A binder for this site on the nucleoside triphosphate pyrophosphohydrolase from unclassified Markadamsvirinae faced a problem of mixed chemistry. The mostly helical surface interleaved methionines, leucines and a phenylalanine with glutamates and a lysine, so covering its nonpolar side chains also meant accommodating charges. All structures and binding effects described here came from computation, not measurement.

Target, possibly one domain of the protein: MSEIHYDRLEVNPDIQKHVIQKVINERAHQDHKWGVQRHSPELWMSILMEEVGEAAKEVLEEKFSGYKSSGLYGELVQVAAVAIAILEQLEEERRGRA

Starting 74-residue minibinder: QLSASELARLFRSLSRRARSKGLESVAASLERFGDRVERYADEFGRRFGEEASSAVSELYEGQYENFLELVENA

Folding the sequences together gives this model.
């Protein structure tokens, strides 16, 4: 795999790596649980919007309760995993059209 | 500003429109949004007061607007 170099950002790379690994793990879990999913764009958007809505609800929960919630982290992992699944389908379609 | 009850009715109406266009899975999502807006607005209102209930309704009004475009242009 070719290496892409970008200027270093002032962020902890271990944190980003950790978060990306959680998304990769959830993406794999989705395939083991449901099989590889292919959907119309409309259905994919409804799935993504549903996860975004749940994430936003967790933001409101933390705002009004004053307590931390692990729910936001988990819902955002779901949002990212769904987005990746959609991109995988779009990339397959791009390669198939070419 | 739409209330949670008004939004729930709108989500269910849009669900019927999605189903008539053959978008059965989208229609199912819209039904869940209708149920959630009422439940979450009621729960947040009971636990945290009217401001929290209104914040839930505002969240779902934005979601409704996005779904409306999705269904209308499908």
């Amino acid at each position: 795999m070719s290496e892409i170099h970008y200027d270093r950002l002032e962020v902890n790379p271990d944190i980003q790596k950790h978060v990306i690994q959680k998304v990769i793990n959830e993406r794999a879990h989705q395939d083991h649980k449901w099989g590889v999913q292919r959907h119309s764009p409309e259905l994919w958007m409804s799935i993504l919007m549903e996860e975004v809505g749940e994430a936003a609800k967790e933001v409101l929960e933390e705002k009004f309760s004053g307590y931390k919630s692990s729910g936001l982290y988990g819902e955002l992992v779901q949002v990212a995993a769904v987005a990746i699944a959609i991109l995988e389908q779009l990339e397959e379609e791009r390669r198939g059209r070419a | 500003q739409l209330s949670a009850s008004e939004l729930a009715r709108l989500f269910r109406s849009l669900s019927r429109r999605a189903r008539s266009k053959g978008l059965e899975s989208v229609a199912a999502s819209l039904e869940r949004f209708g149920d959630r807006v009422e439940r979450y607005a009621d729960e947040f209102g009971r636990r945290f007061g009217e401001e929290a209930s209104s914040a839930v309704s505002e969240l779902y009004e934005g979601q409704y607007e996005n779904f409306l475009e999705l269904v209308e242009n499908a």

The binder met the target through its second and third helices. Each trial made replacements in the best design so far and was judged against it.

## Trial 1: positions 25, 33 and 70

The variant with alanine in place of Ser25, tyrosine in place of Phe33 and asparagine in place of Leu70 lost predicted affinity. Ala25 still touched target Leu43, and Tyr33 added hydrogen bonds to the backbone of target Met49 and Glu50. Polar Asn70, however, gave up leucine's packing on target Glu42 and Met45, which may have outweighed those bonds.

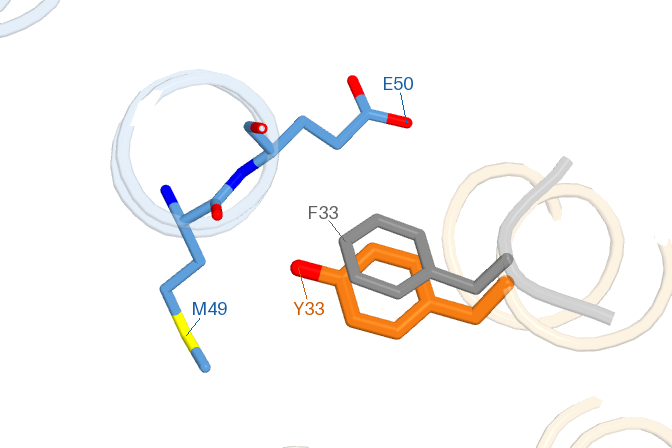
Tyrosine in place of Phe33 near target Met49 and Glu50, with the old side chain gray, the new one orange and target residues blue. Each close-up shows one of several predicted models, with close polar atoms joined by dashes; some don't hold up in repeat predictions, and the text doesn't count them.

## Trial 2: positions 48, 51 and 55

Asparagine in place of Phe48, tryptophan in place of Glu51 and phenylalanine in place of Ala55 likely disfavored complex formation, and heavily. All three original residues had surrounded target Phe64, and the variant could not be placed reliably. Removing one ring and crowding in two others may have spoiled that fit.

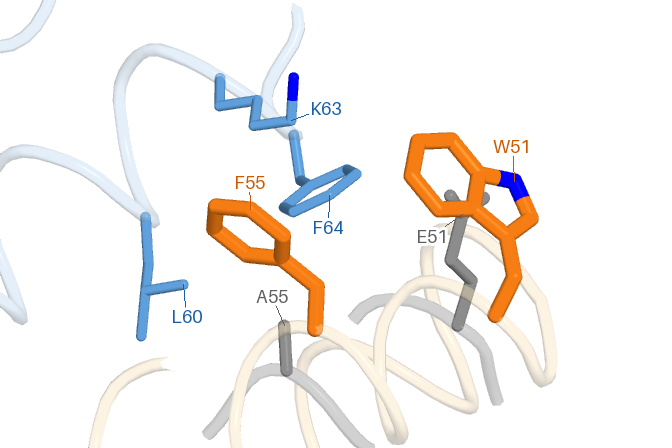
Phenylalanine in place of Ala55 and tryptophan in place of Glu51, with target Leu60, Lys63 and Phe64.

## Trial 3: position 40

With lysine in place of Tyr40, the binder was expected to bind less strongly. Tyrosine, in the second helix, had hydrogen-bonded to target Glu54 and rested against target Lys57. Lysine instead put a positive charge near Lys57, suggesting repulsion, and binder Arg36 lost its salt bridge to Glu54.

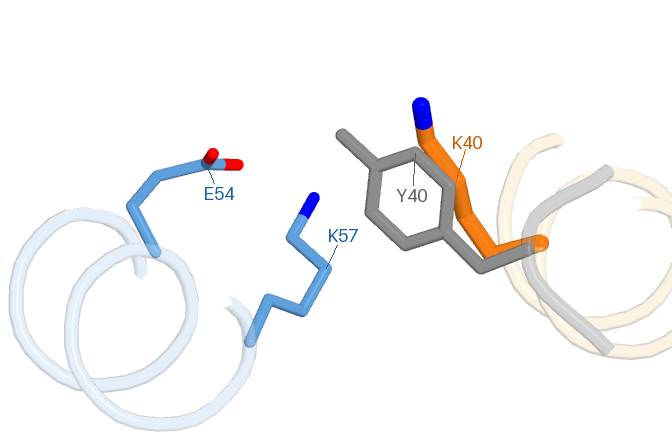
Lysine in place of Tyr40, with target Glu54 and Lys57.

## Trial 4: position 40

The variant with aspartate in place of Tyr40 outperformed the best design so far in predicted binding. Aspartate gave up the hydrogen bond to target Glu54 but kept the packing on target Lys57 and added a salt bridge to it. Binder Leu59 also gained contact with target Lys57 and Leu60. Opposite charges had given opposite outcomes, suggesting that Lys57 set the preference here. Asp40 was carried forward.

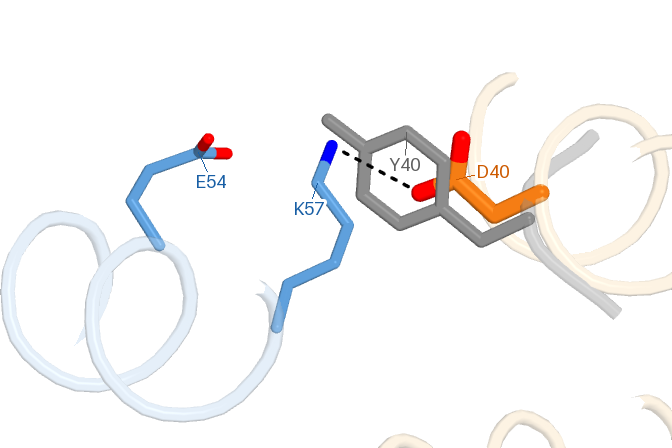
Aspartate in place of Tyr40, with target Glu54 and Lys57.

## Trial 5: positions 59 and 70

The binding prediction for methionine in place of Leu59 and glutamine in place of Leu70 was a loss. Met59 retained target Ala56 but no longer reached target Lys57 or Leu60. Gln70 exchanged packing on target Glu42 and Met45 for a hydrogen bond to the Glu42 backbone. Either loss of packing could have been responsible.

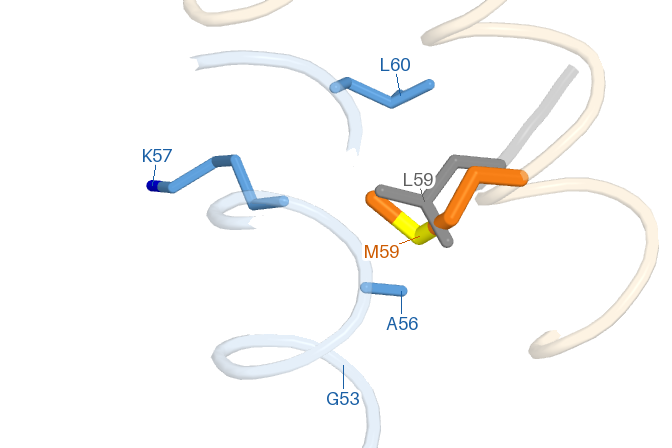
Methionine in place of Leu59, with target Gly53, Ala56, Lys57 and Leu60.

## Trial 6: position 70

Lysine in place of Leu70 brought a large drop in predicted affinity. Near the end of the third helix, lysine still lay against target Met45, but lost contact with target Glu42 instead of forming a salt bridge. An unpaired charge beside methionine was plausibly costly to shield from water.

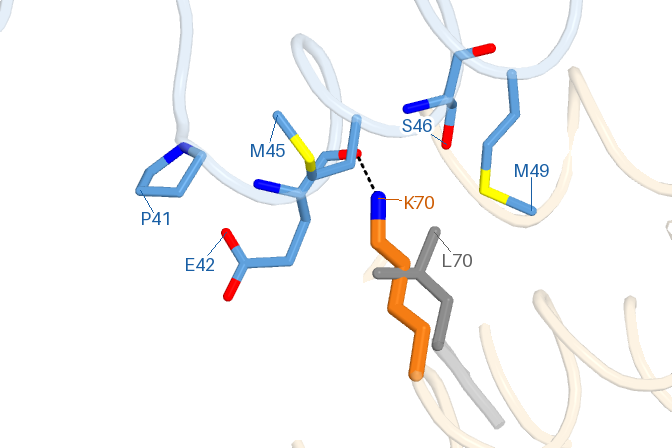
Lysine in place of Leu70, with target Pro41, Glu42, Met45, Ser46 and Met49.

## Trial 7: positions 67 and 70

Tyrosine in place of Phe67 and isoleucine in place of Leu70 likely disfavored complex formation. Tyr67 preserved the packing on target Ser46 and Met49 and added hydrogen bonds to Ser46. Ile70 kept target Glu42 but lost target Met45, and binder Arg36 stopped packing on target Glu50. Extra hydrogen bonds had again failed to deliver a predicted gain.

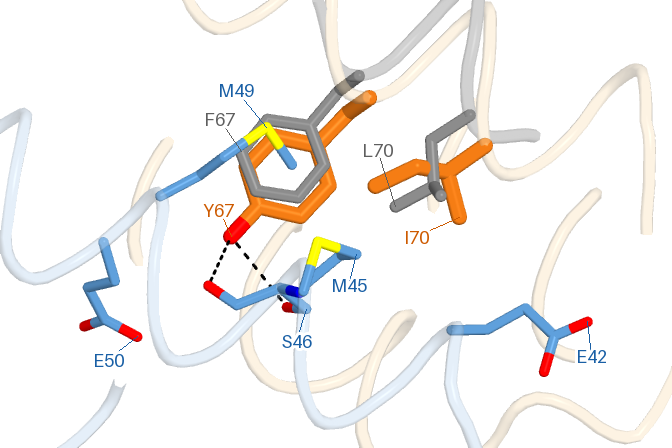
Tyrosine in place of Phe67 and isoleucine in place of Leu70, with target Glu42, Met45, Ser46, Met49 and Glu50.

## Trial 8: positions 55, 59 and 63

Given tyrosine in place of Ala55, methionine in place of Leu59 and histidine in place of Gln63, the binder was predicted to bind less strongly. Tyr55 added target Lys63 to its contacts, and Met59 matched leucine's. His63 touched target Gly53 but lacked glutamine's hydrogen bond to the backbone of target Met49, one possible cause.

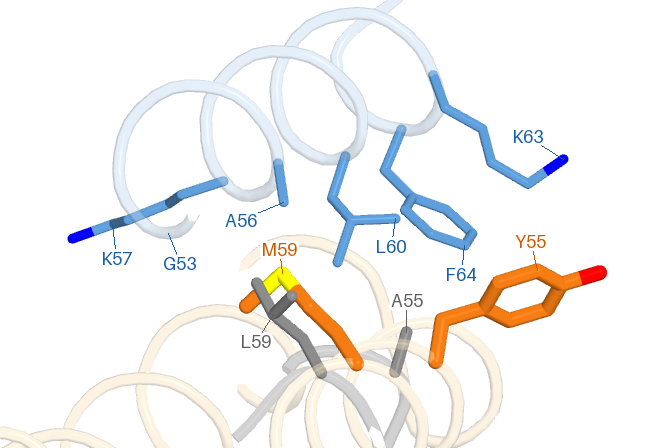
Methionine in place of Leu59 and tyrosine in place of Ala55, with target Gly53, Ala56, Lys57, Leu60, Lys63 and Phe64.

## Trial 9: position 59

The variant with alanine in place of Leu59 roughly paralleled the best design so far in modelled binding, and was not adopted. Alanine lost all of leucine's packing on target Ala56, Lys57 and Leu60, so those contacts apparently contributed little.

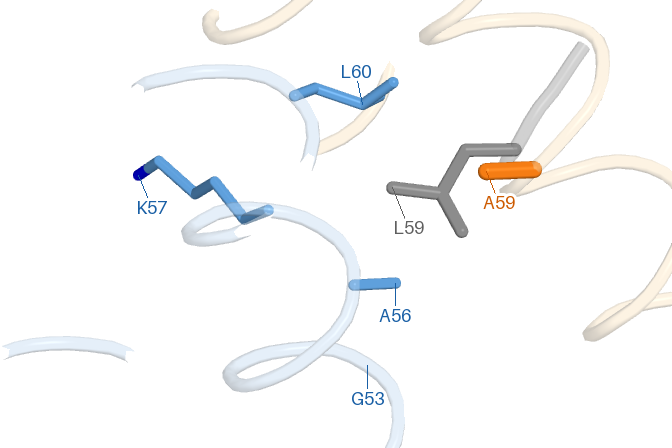
Alanine in place of Leu59, with target Gly53, Ala56, Lys57 and Leu60.

## Trial 10: position 67

The computed verdict on serine in place of Phe67 was essentially no change, and phenylalanine stayed. The ring had covered target Ser46 and Met49, whereas serine only grazed Met49. An aromatic side chain seemed dispensable here.

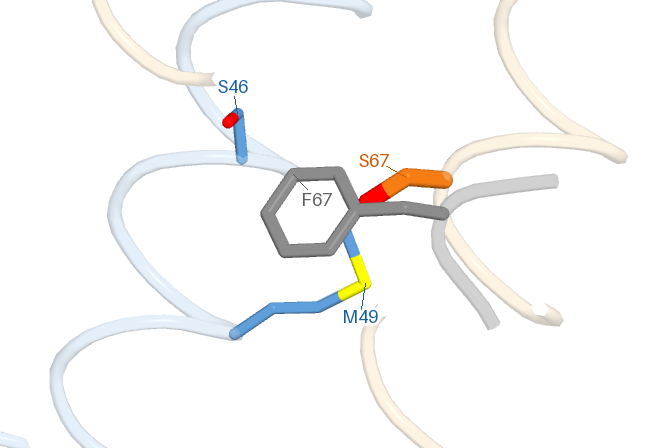
Serine in place of Phe67, with target Ser46 and Met49.

## Trial 11: positions 47 and 66

The variant with tryptophan in place of Arg47 and glutamine in place of Asn66 fell sharply in predicted affinity. Position 66 just brushed target Met49 either way. Trp47 lost arginine's salt bridge to target Glu61 and found no stable partner, making it the likelier cause, although it was not tested alone.

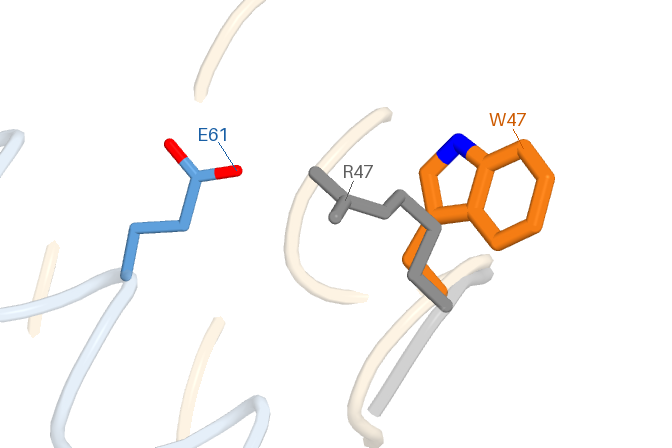
Tryptophan in place of Arg47, with target Glu61.

## Trial 12: position 63

Glycine in place of Gln63 likely disfavored complex formation by a wide margin. The hydrogen bond to the backbone of target Met49 disappeared, as did binder Arg36's packing on target Glu50. Glycine may also have loosened the third helix, but histidine's earlier loss of the same bond suggested that it mattered.

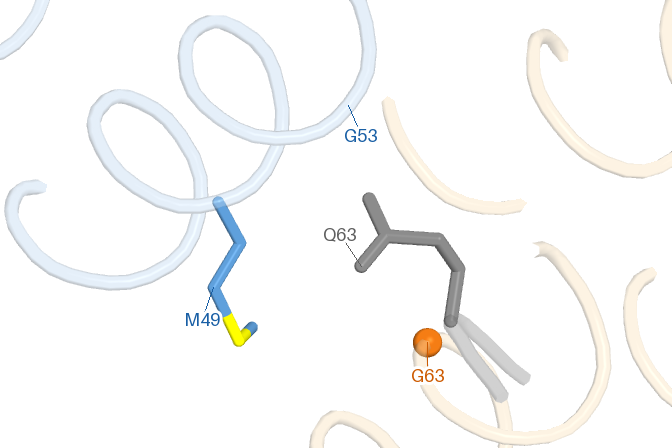
Glycine in place of Gln63, with target Met49 and Gly53.

## Trial 13: positions 23 and 67

With methionine in place of Leu23 and leucine in place of Phe67, the binder was expected to bind more strongly. Both kept their predecessors' partners: target Glu42 for Met23 in the loop, and target Ser46 and Met49 for Leu67. Binder Val26 gained packing on target Leu43, Ser29 a hydrogen bond to Ser46, and Gln63 packing on Met49, while binder Leu59 and Leu70 shed some contacts. The helices may have seated better, though neither replacement could be credited alone. Both were kept.

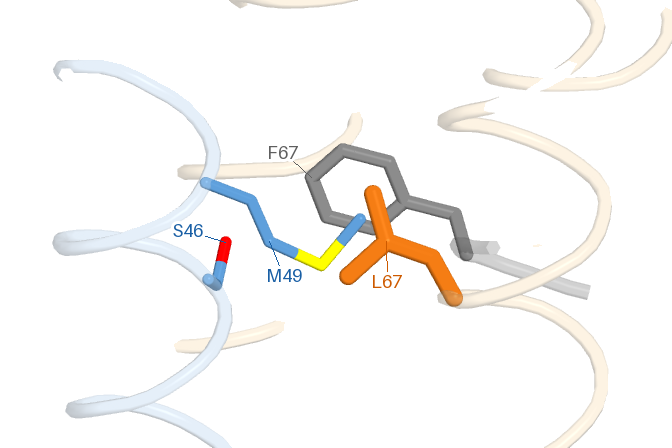
Leucine in place of Phe67, with target Ser46 and Met49.

## Trial 14: positions 15, 25 and 66

The variant with alanine in place of Ser15, glutamate in place of Ser25 and isoleucine in place of Asn66 surpassed the best design so far in predicted binding. Position 15 remained off the interface, Glu25 still touched target Leu43, and Ile66 still touched target Met49, which binder Leu67 no longer reached. Isoleucine may have suited methionine better than an amide did, but the contacts did not establish the cause. All three were carried forward.

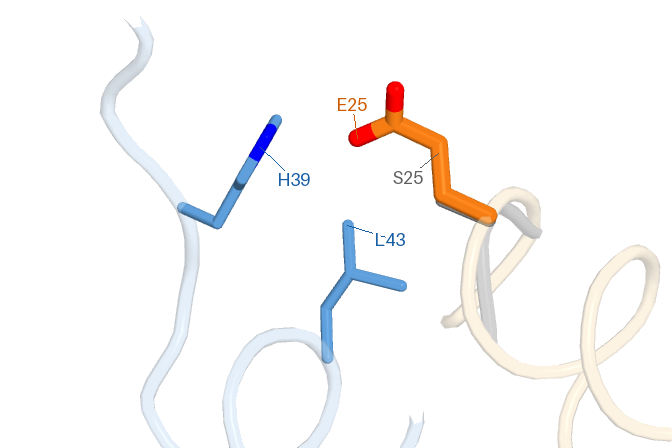
Glutamate in place of Ser25, with target His39 and Leu43.

## Trial 15: positions 35 and 70

The prediction for threonine in place of Asp35 and valine in place of Leu70 was little change in binding. Position 35 had no lasting target contact either way. Val70 packed on target Glu42 instead of Met45, and binder Leu67 regained target Met49, perhaps compensating. Neither replacement was kept.

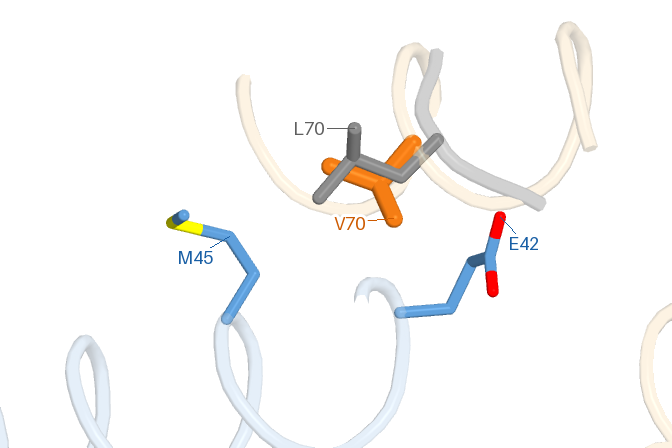
Valine in place of Leu70, with target Glu42 and Met45.

## Trial 16: position 74

Leucine in place of Ala74 lowered predicted affinity. The terminal residue touched target Glu42 before and after, and binder Phe44 and Leu70 even gained packing, so the contacts left this loss unexplained.

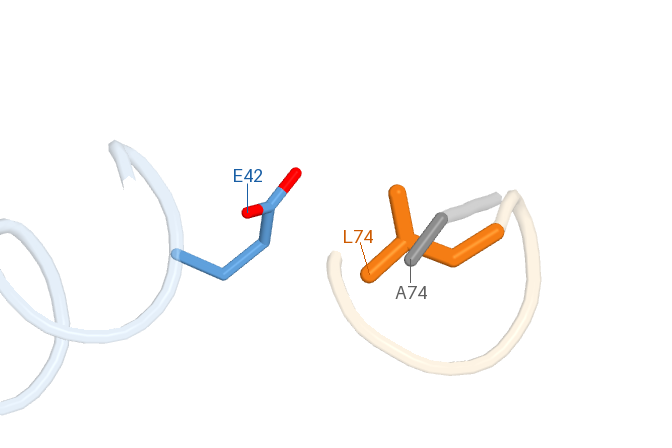
Leucine in place of Ala74, with target Glu42.

## Trial 17: positions 25 and 48

Lysine in place of Glu25 and lysine in place of Phe48 likely disfavored complex formation. Lys25 stayed against target Leu43. Lys48 formed a salt bridge to target Glu61 and still touched target Phe64 and Ser65, but its flexible chain may have covered Phe64 less well than a ring. The charge reversal at position 25 could also have contributed.

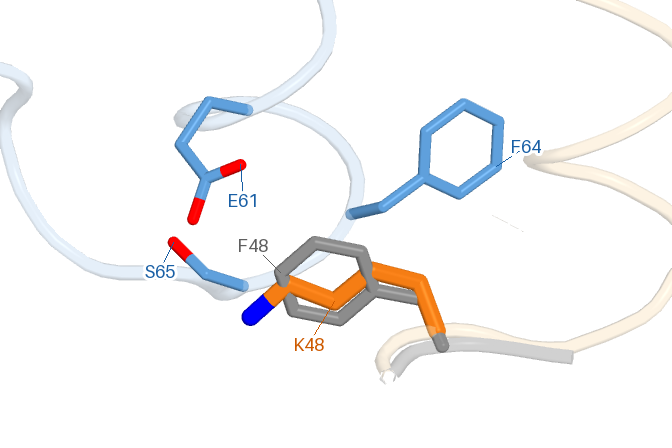
Lysine in place of Phe48, with target Glu61, Phe64 and Ser65.

## Trial 18: positions 23 and 40

Given tyrosine in place of Met23 and proline in place of Asp40, the binder was predicted to bind less strongly. Tyr23 lost target Glu42. Pro40 still touched target Lys57 and removed aspartate's like-charge proximity to target Glu54, but sacrificed the salt bridge to Lys57. Proline may also have distorted the helix.

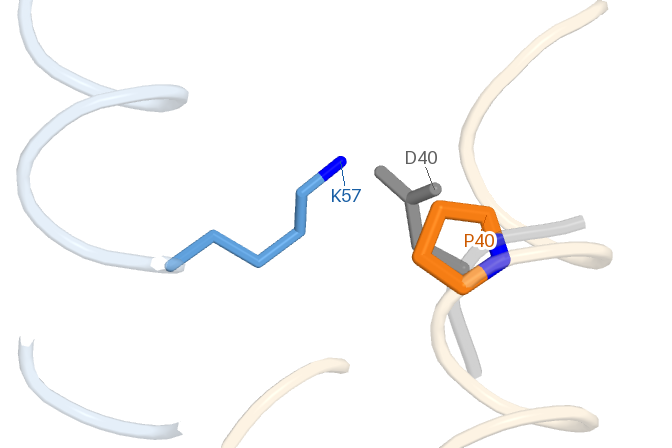
Proline in place of Asp40, with target Lys57.

## Trial 19: positions 34, 48 and 65

The variant with alanine in place of Gly34, tyrosine in place of Phe48 and glutamine in place of Glu65 roughly matched the best design so far in modelled binding. Binder positions 34 and 65 stayed off the interface. Tyr48 preserved the ring's packing on target Glu61, Phe64 and Ser65 and added a hydrogen bond to Glu61, without evident benefit. None was adopted.

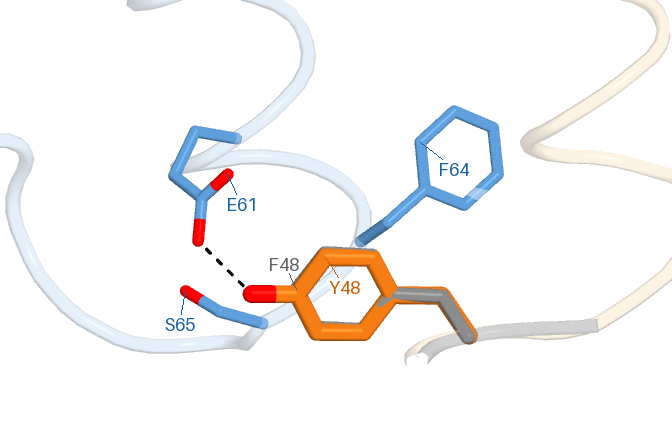
Tyrosine in place of Phe48, with target Glu61, Phe64 and Ser65.

## What the target favored

The overall best design came from trial 14 and carried Ala15, Met23, Glu25, Asp40, Ile66 and Leu67. Its predicted binding was far better than the starting design's, with a confidently modelled interface.

Final sequence: QLSASELARLFRSLARRARSKGMEEVAASLERFGDRVERDADEFGRRFGEEASSAVSELYEGQYEILLELVENA

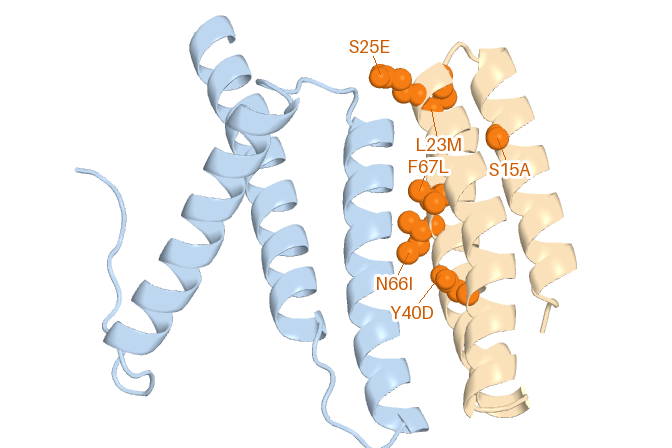
The whole final complex, with the target pale blue, the binder pale orange and side chains that differ from the start as orange spheres.

The predictions favored matched charges along the binder's second helix: aspartate at 40 for target Lys57 and arginine at 47 for target Glu61. Arg32 and Arg36, never replaced, paired with target Glu50, and Arg36 also with Glu54. On the third helix, Gln63 appeared important for reaching the backbone of target Met49.

Around these polar contacts, the predictions favored an aromatic ring at 48 and small Ala55 beside target Phe64, and aliphatic side chains at 66, 67 and 70 along target Met45, Ser46 and Met49, although much of that evidence came from combined replacements. Positions 59 and 67 tolerated small residues. The clearest things to avoid were lysine at 40 or 70, glycine at 63 and leucine at 74, and added hydrogen bonds were no guarantee of stronger predicted binding.